A binder for this site on adenylate kinase from flowering plants (Mesangiospermae) had to solve a problem of mixed chemistry. Arginine, lysine and aspartate side chains lay among hydrophobic groups and glycine-containing loops, so covering the nonpolar surface also meant accommodating charges and exposed backbone. Nothing was tested at the bench: all structures and all changes in binding described here were computed.

Target sequence: MACCSLSFPVTAKAKAKARSSSPPTSGALASSPSCTYSSRSTSHSRSFQSSSFSTHSTRSLSLHCDGTLIRRPRLSRRPPEFLVVSSGNKPEPLKVMISGAPASGKGTQCQLITQKYGLVHIAAGDLLRAEISSGSANGNRAKEYMEKGQLVPNEIVVMMVKERLLQSDSQENGWLLDGYPRSLSQATALKEFGFQPDIFILLEVAEDNLVERVVGRRLDPVTGRIYHLKYSPPENEEIAARLTQRFDDTEEKVKLRLQTHHQNVESVLSLYEGITVKVNGNASKEDVFSQIDNALTNHIEQKNSTLGSMAA

Starting sequence of the 70-residue minibinder: MTFGEFFRRIQELFERIFNSPIYEKLSGQLETFWEIVEKAFDVDDPEKRKEYKDILKLQYKAFKKALEEE

Predicted complex (target, then binder):
Amino acid sequence: MACCSLSFPVTAKAKAKARSSSPPTSGALASSPSCTYSSRSTSHSRSFQSSSFSTHSTRSLSLHCDGTLIRRPRLSRRPPEFLVVSSGNKPEPLKVMISGAPASGKGTQCQLITQKYGLVHIAAGDLLRAEISSGSANGNRAKEYMEKGQLVPNEIVVMMVKERLLQSDSQENGWLLDGYPRSLSQATALKEFGFQPDIFILLEVAEDNLVERVVGRRLDPVTGRIYHLKYSPPENEEIAARLTQRFDDTEEKVKLRLQTHHQNVESVLSLYEGITVKVNGNASKEDVFSQIDNALTNHIEQKNSTLGSMAA
Amino acid sequence: MTFGEFFRRIQELFERIFNSPIYEKLSGQLETFWEIVEKAFDVDDPEKRKEYKDILKLQYKAFKKALEEE
């Protein structure tokens, strides 16, 4: 439950906590894997990550606007004071990638990370929408493929990610890249553009725990809300009677999805060797975050110590 | 078409993809699709909700064509 909500409809589960008819389960289960009720971060992402907040169209326009003309955006690409709600002094903005299987708790951890460190949360699931909506050059190209019934080429997605990472908020505050890269080819393309995180966080959860979190998941096709038969059950028989299960949330298919996920992650990790931190996700959300927090804090301290000795 | 009918069509298509060799190529995009579904139901802004729903319809067509061509 939490699982689907972590990699999938976390936001629906957060509403489930408040609006799903008395989400006692989210309260009771929040300290377990179901603590993946992290959709709050996605509801905030609307305000934080919305480049409309920049008002200067600094998102992709300054770099790759039509792909054709690039004025040197001198350094006067609108100082960030239009948007400087300071998320702290950031002499050394963190650059973080996070990966986790379905139901691993990734969404909850993304929320906690962005809240504490002020990172710009870039979620793959929203990036395509945002680029198309803003009418960016890459958004328009992607839309053209999709309207012809074609998948968007990875190169366009990589350019969207690249341009989002180059925006002033990401550069000033640091970033958390969530759900991308998902393949070796995507990771290779990011590396070729010179994007390397400081830390790659891999949430690891035992297969049996992931299976339990997914197999009980149900979707209400009328409202889009996600329920879990054990951890956040429907409030009444009318809702229960109309719930449906994703075809791939059965135990057998969840195991295959996990196998595919692990194969893809293993290939991606080959490009991030040395900076990957494996986090034990079989603990409470607080203990999982403590592991992540320690890794990020240690990296910052190590970086500051290195700079201090160089300055001397 | 109601979301329930769209959801049923999605389930049928994705099951065919899941049982196809192309699944490994598309698995990440299928997971991203479900993330977009979640956002479409969670967002308060009706215009943004419509944008998510429009993306889902376009992705459905792209997945269908990808399966048919492979």

In the starting model, binder helix 1 lay against the target loop around Phe247 and the helix bearing Lys253. Helix 2 faced target Gly125, Arg182, Arg246 and Arg257, while helix 3 ran from target Arg129 to Leu151. Each design was made from, and compared with, the best sequence so far, called the baseline. Mutations came in pairs, so explanations involving a single residue were inferences.

The first design, F18L+E51L, was predicted to bind far worse than the starting sequence. In binder helix 1, Phe18 had rested against target Phe247, Lys253 and Leu256, whereas the smaller leucine reached only Phe247. In helix 3, Glu51 had formed a salt bridge with target Arg129 and a hydrogen bond with Ser133. Leucine lay against both residues and Ile132 but could supply neither polar interaction. The binder also shifted, and its Gln11 lost a hydrogen bond to the backbone of target Gln245. Reduced aromatic packing and the missing charge pair could both have contributed, and neither mutation was kept.

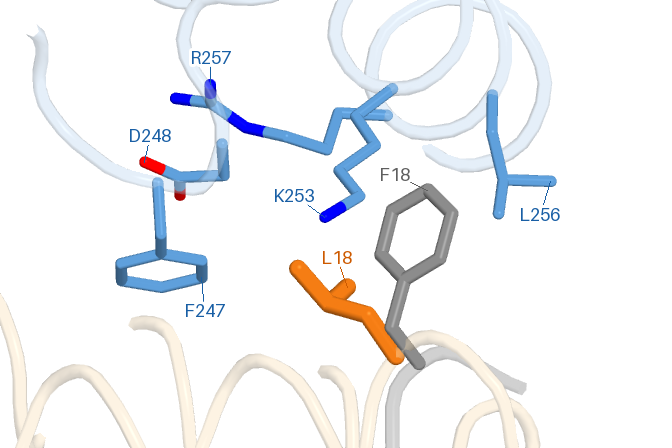
F18L is shown near target Phe247, Lys253 and Leu256, with the old side chain in gray, the new one in orange and target residues in blue. The close-ups each come from a single predicted structure, whose polar contacts are dashed; only those that persist from model to model count as bonds in the text.

F14K+W34F underperformed the starting sequence in silico. Lys14 in binder helix 1 kept the contact that phenylalanine had made with target Phe247 and added a salt bridge to Asp248, but it also brought a positive charge close to Arg246. In helix 2, Trp34 had lain against that same target arginine, while the smaller Phe34 found no lasting partner. The binder moved, and its Gln11 lost its hydrogen bonds to the target backbone. The new salt bridge apparently did not offset these changes, and the baseline was retained.

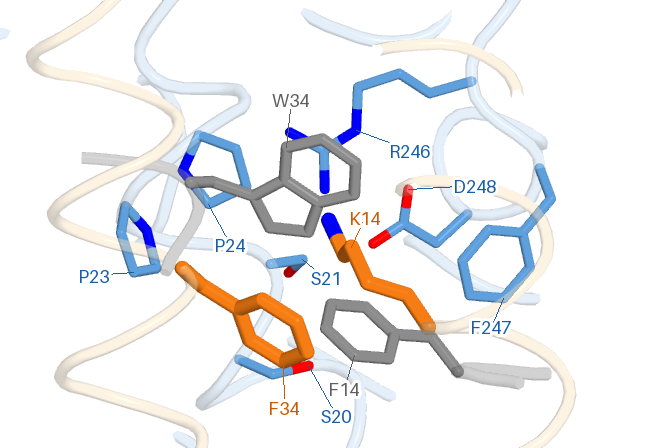
F14K+W34F is shown with target Arg246, Phe247 and Asp248.

With F14N+W34M, at the same positions, predicted binding was essentially unchanged. Binder Asn14 exchanged packing against target Phe247 for a hydrogen bond to Asp248, and the flexible Met34 preserved contact with target Arg246. In the adjusted pose, binder Glu38 gained a salt bridge to target Arg246 as Glu15 lost its own to target Lys253. Gains and losses seemed to balance, suggesting that neither aromatic ring was indispensable given suitable replacements. The design was not adopted.

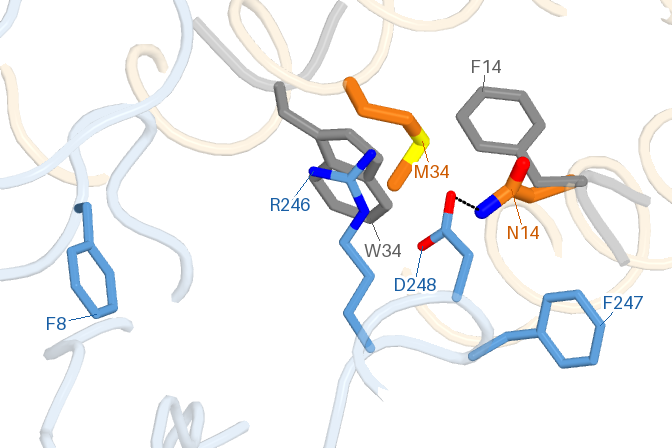
F14N+W34M is shown beside target Arg246, Phe247 and Asp248.

E15L+Y52N was predicted to diminish binding. Leu15 in binder helix 1 still met target Phe247 but could not replace the glutamate's salt bridge to Lys253. In helix 3, Tyr52 had both packed against and hydrogen-bonded to target Asp126 and Arg129, whereas the short asparagine only grazed Arg129. Because the Lys253 bridge had also disappeared in the preceding design without a net penalty, loss of the tyrosine was a plausible cause, although it was not isolated. The starting sequence remained the baseline.

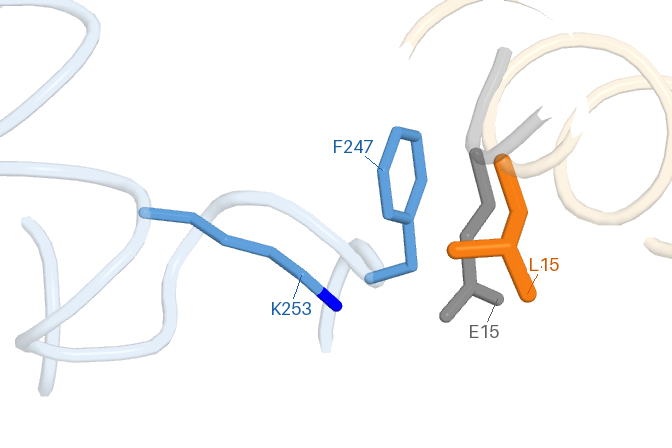
E15L is shown with target Phe247 and Lys253.

F7Y+K39R was predicted to bind better than the starting sequence. Tyr7 in binder helix 1 stayed against target Leu219 but lacked the phenylalanine's contact with Thr244. Arg39 in helix 2 lay on target Gly125 and Asp126, just as lysine had. The pose shifted, yet no new contact accounted for the gain. A broad, flat guanidinium group may have suited this glycine and aspartate loop better than the lysine amine did. Both mutations were carried forward as the new baseline.

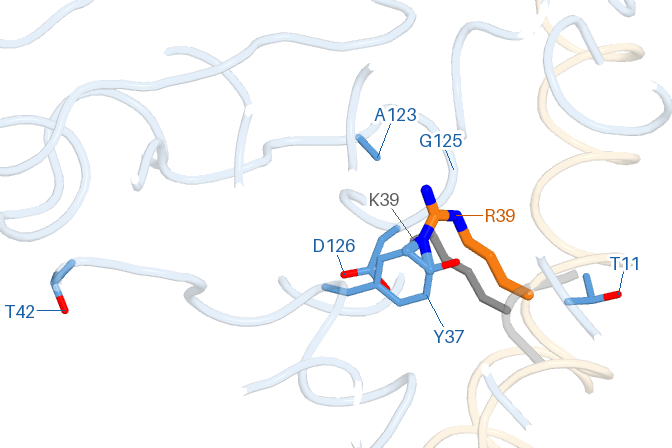
K39R is shown near target Ala123, Gly125 and Asp126.

Adding Q11N+Q29Y left predicted binding about the same. Although shorter than glutamine, Asn11 in binder helix 1 kept the amide hydrogen bonds to the backbone of target Gln245 and Phe247, and it packed against Phe247 as well as Arg246. In helix 2, Gln29 had only brushed target Leu151, while tyrosine settled against it and hydrogen-bonded to the Val152 backbone. These additional contacts came with a change in pose and no evident net benefit, so the baseline stood.

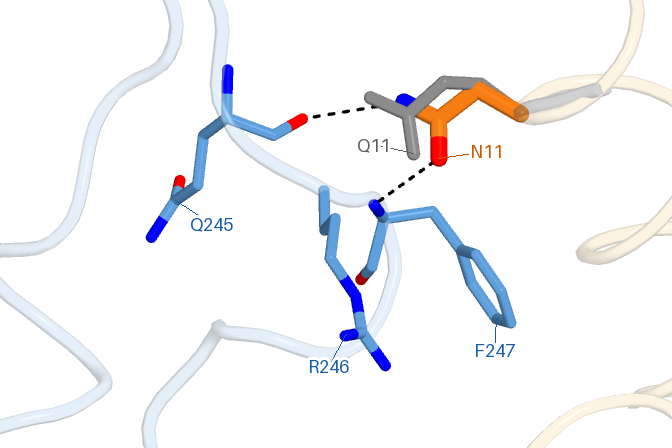
Q11N is shown beside target Gln245, Arg246 and Phe247.

Predicted binding was weaker with E38S+A62Y. Neither glutamate nor serine at position 38 of binder helix 2 engaged the target consistently. In helix 3, Ala62 had fitted against target Gln150 and Leu151, and tyrosine extended that contact to Gly149. The binder shifted, however, and its Arg39 came away from target Gly125. A bulky ring may have been difficult to accommodate where the helix approached the loop closely. The pair was discarded.

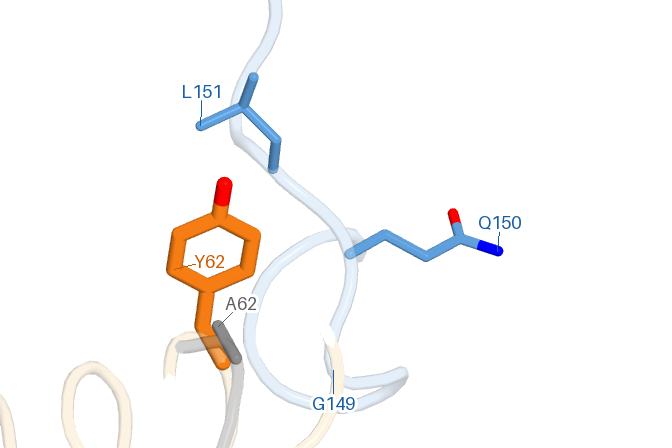
A62Y is shown with target Gly149, Gln150 and Leu151.

Q11M+R39K was predicted to bind worse than the baseline. Binder Met11 remained against target Arg246 but, lacking an amide, gave up the hydrogen bonds to the Gln245 and Phe247 backbone. The restored Lys39 made no persistent contact, where arginine had covered target Gly125 and Asp126. The pose also changed, separating binder Glu15 from its salt bridge with target Lys253. The result was consistent with a preference for an amide at position 11, arginine at position 39, or both, and the baseline residues were kept.

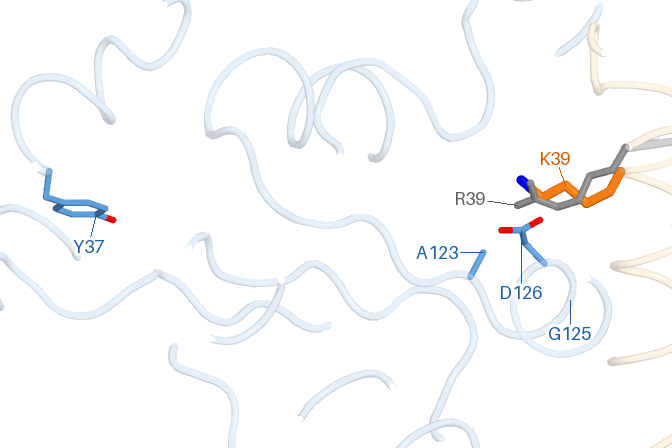
R39K is shown near target Ala123, Gly125 and Asp126.

E38R+D42N performed on a par with the baseline in silico. Neither acidic residue in binder helix 2 had held a stable contact with the target. Arg38 likewise found none, and Asn42 made only a glancing approach to target Lys15. As the binder repositioned, the backbone of its Gly28 gained a hydrogen bond to target Arg182. These peripheral positions appeared to tolerate a considerable change in charge, but the mutations were not carried forward.

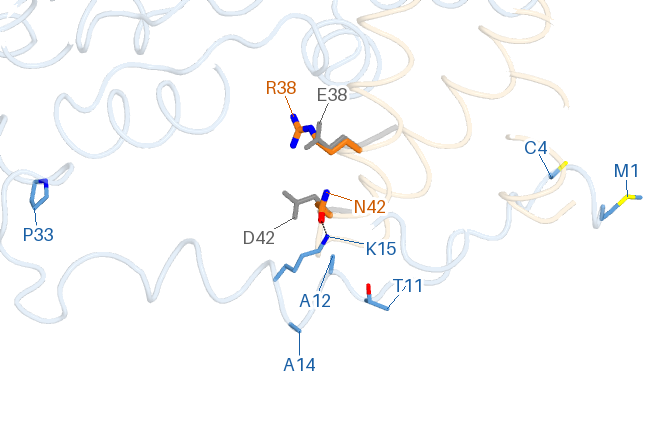
E38R+D42N is shown with target residues including Thr11, Ala14 and Lys15.

S27F+Q59E was predicted to boost binding. Ser27 in binder helix 2 had scarcely reached target Thr260, whereas phenylalanine spread across Arg257, Thr260 and His261 in a shifted pose. An aromatic ring can lie against an arginine side chain, a threonine methyl group and a histidine ring, so even this polar stretch of target helix offered useful packing. Glu59 in helix 3, like the glutamine before it, only skimmed target Leu128 and Met146. The contacts pointed toward Phe27, although the added negative charge might also have helped at an arginine-rich site. Both mutations joined Tyr7 and Arg39 in the baseline.

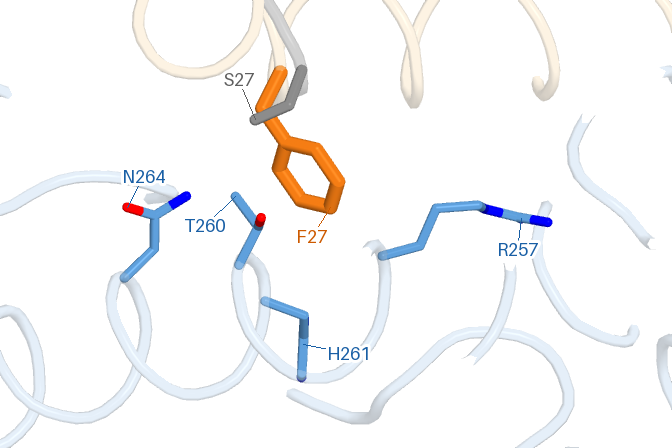
S27F is shown with target Arg257, Thr260, His261 and Asn264.

Against this baseline, Q11N+W34Y reduced predicted binding. Binder Asn11 again preserved the backbone hydrogen bonds, but its packing moved from target Arg246 to Phe247. Tyr34 retained the tryptophan's contact with target Arg246 and added Phe247. The contacts did not clearly explain the decline. The earlier tolerance of Asn11 cast some suspicion on Tyr34, but that design had had a different background and partner mutation. Neither change was retained.

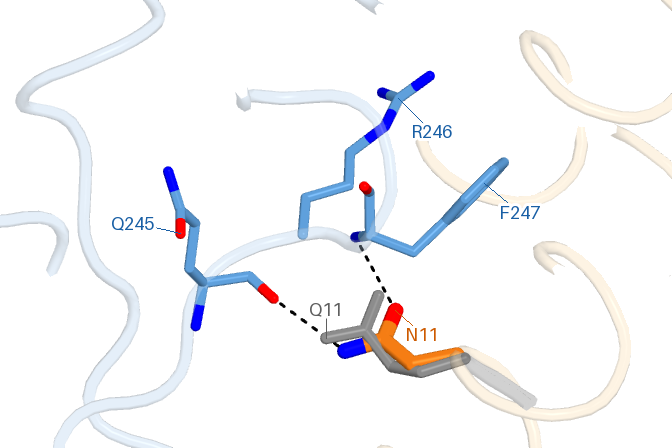
Q11N is shown against the target loop of Gln245, Arg246 and Phe247.

For W34M+A62K, predicted binding was much weaker. Binder Met34 stayed on target Arg246, as tryptophan had. Lys62 reached beyond the alanine's partners, target Gln150 and Leu151, to Met146 and Gly149, but the neighboring binder Phe63 lost its hold on target Leu151. Since Met34 had been tolerated alongside Asn14, the lysine was the likelier liability, perhaps because it crowded the loop and placed an unpaired charge near nonpolar groups. The baseline did not change.

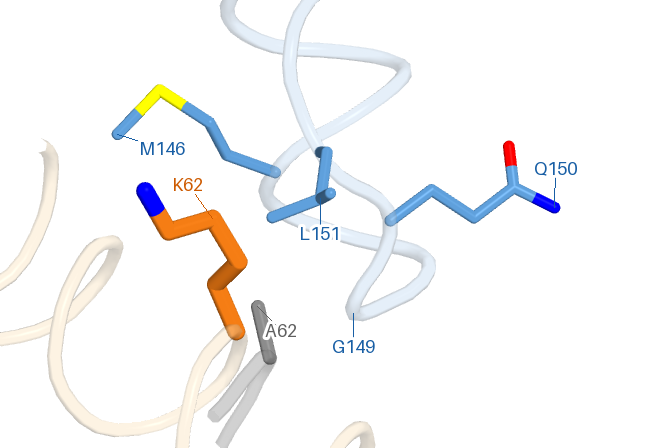
A62K is shown with target Met146, Gly149, Gln150 and Leu151.

Y52F+A62M underperformed the baseline in silico. Without the tyrosine hydroxyl, binder Phe52 lost both the hydrogen bond and the packing with target Asp126, keeping only Arg129. Met62 touched the same target residues as Lys62 had, and binder Phe63 again parted from target Leu151. This recurrence with an uncharged side chain suggested a problem of size at position 62, although the missing hydroxyl could also have mattered. A new salt bridge from binder Arg39 to target Asp126 evidently did not compensate, and the design was set aside.

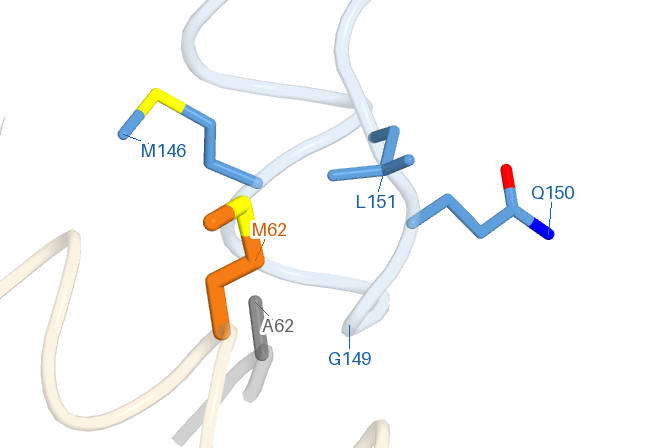
A62M is shown beside target Met146, Gly149, Gln150 and Leu151.

W34E+K61Y was predicted to bind worse. Binder Glu34 replaced the tryptophan's packing against target Arg246 with a salt bridge, but it also sat near the negatively charged Asp248. Tyr61 in helix 3 remained as marginal to target Gly149 as lysine had been. The binder moved, losing the contacts of its Gln11 with the target Phe247 backbone, its Glu15 with Lys253 and its Phe27 with Arg257. As with Lys14 earlier, pairing with one charge on this loop apparently meant approaching a repelling one. The baseline was kept.

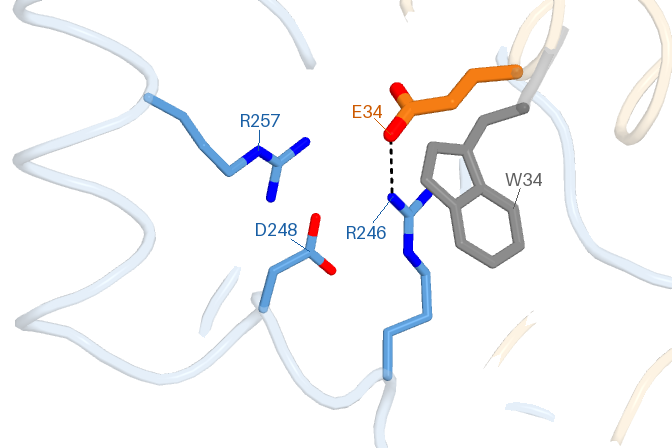
W34E is shown with target Arg246, Asp248 and Arg257.

F27S+I36F was predicted to diminish binding greatly. Returning binder position 27 to serine removed the ring from target Arg257, Thr260 and His261, leaving only faint contact with Thr260 and Asn264. Further along helix 2, Ile36 had rested on target Gly125, whereas phenylalanine met Arg129 instead. In the altered pose, binder Thr32 and Glu35 lost their hydrogen bond and salt bridge, respectively, to target Arg182. The outcome supported a role for Phe27, but disruption around Arg182 could have been equally costly. The mutations were rejected.

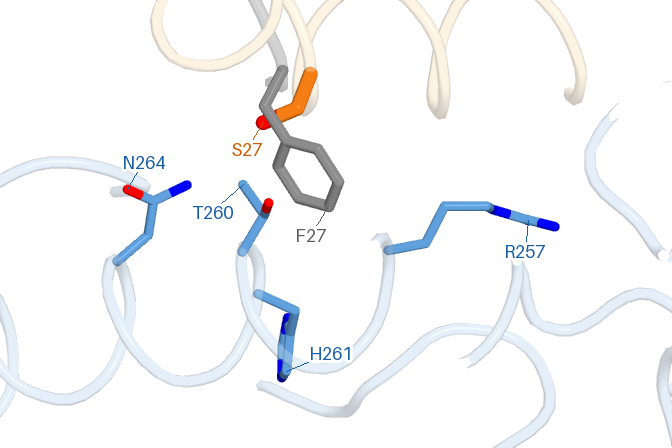
F27S is shown near target Arg257, Thr260, His261 and Asn264.

The best design overall carried F7Y+S27F+K39R+Q59E. It was predicted to bind better than the starting minibinder, and its interface was modelled with confidence.

Final sequence: MTFGEFYRRIQELFERIFNSPIYEKLFGQLETFWEIVERAFDVDDPEKRKEYKDILKLEYKAFKKALEEE

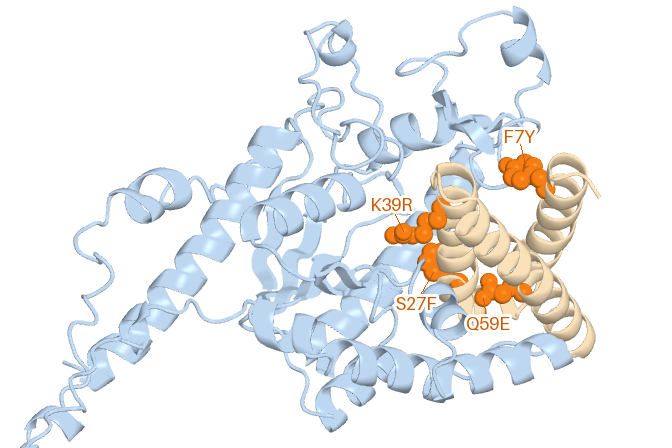
The whole final complex is shown with the target in pale blue, the binder in pale orange and the side chains that differ from the start as orange spheres.

Taken together, the predictions favored a binder that combined aromatic packing with well-placed polar groups across all three helices. On helix 1, this meant an amide at position 11 for the backbone of target Gln245 and Phe247, and phenylalanine at position 18 for the patch formed by target Phe247, Lys253 and Leu256. On helix 2, the favored residues were Phe27 against target Arg257, Thr260 and His261, and Arg39 over target Gly125 and Asp126, with binder Thr32 and Glu35 engaging target Arg182. Binder Trp34 covered target Arg246, and only methionine, when paired with Asn14, replaced it without a predicted loss. On helix 3, the predictions favored Glu51 for target Arg129 and Ser133, Tyr52 for target Asp126, and a small Ala62 beside Phe63 at target Leu151. Although no mutation was examined alone, the predictions argued against enlarging binder position 62, removing the hydrogen-bonding groups at positions 11, 51 and 52, shrinking the rings at positions 18 and 27, or placing a charge at position 14 or 34, where target Arg246 and Asp248 presented both signs at once.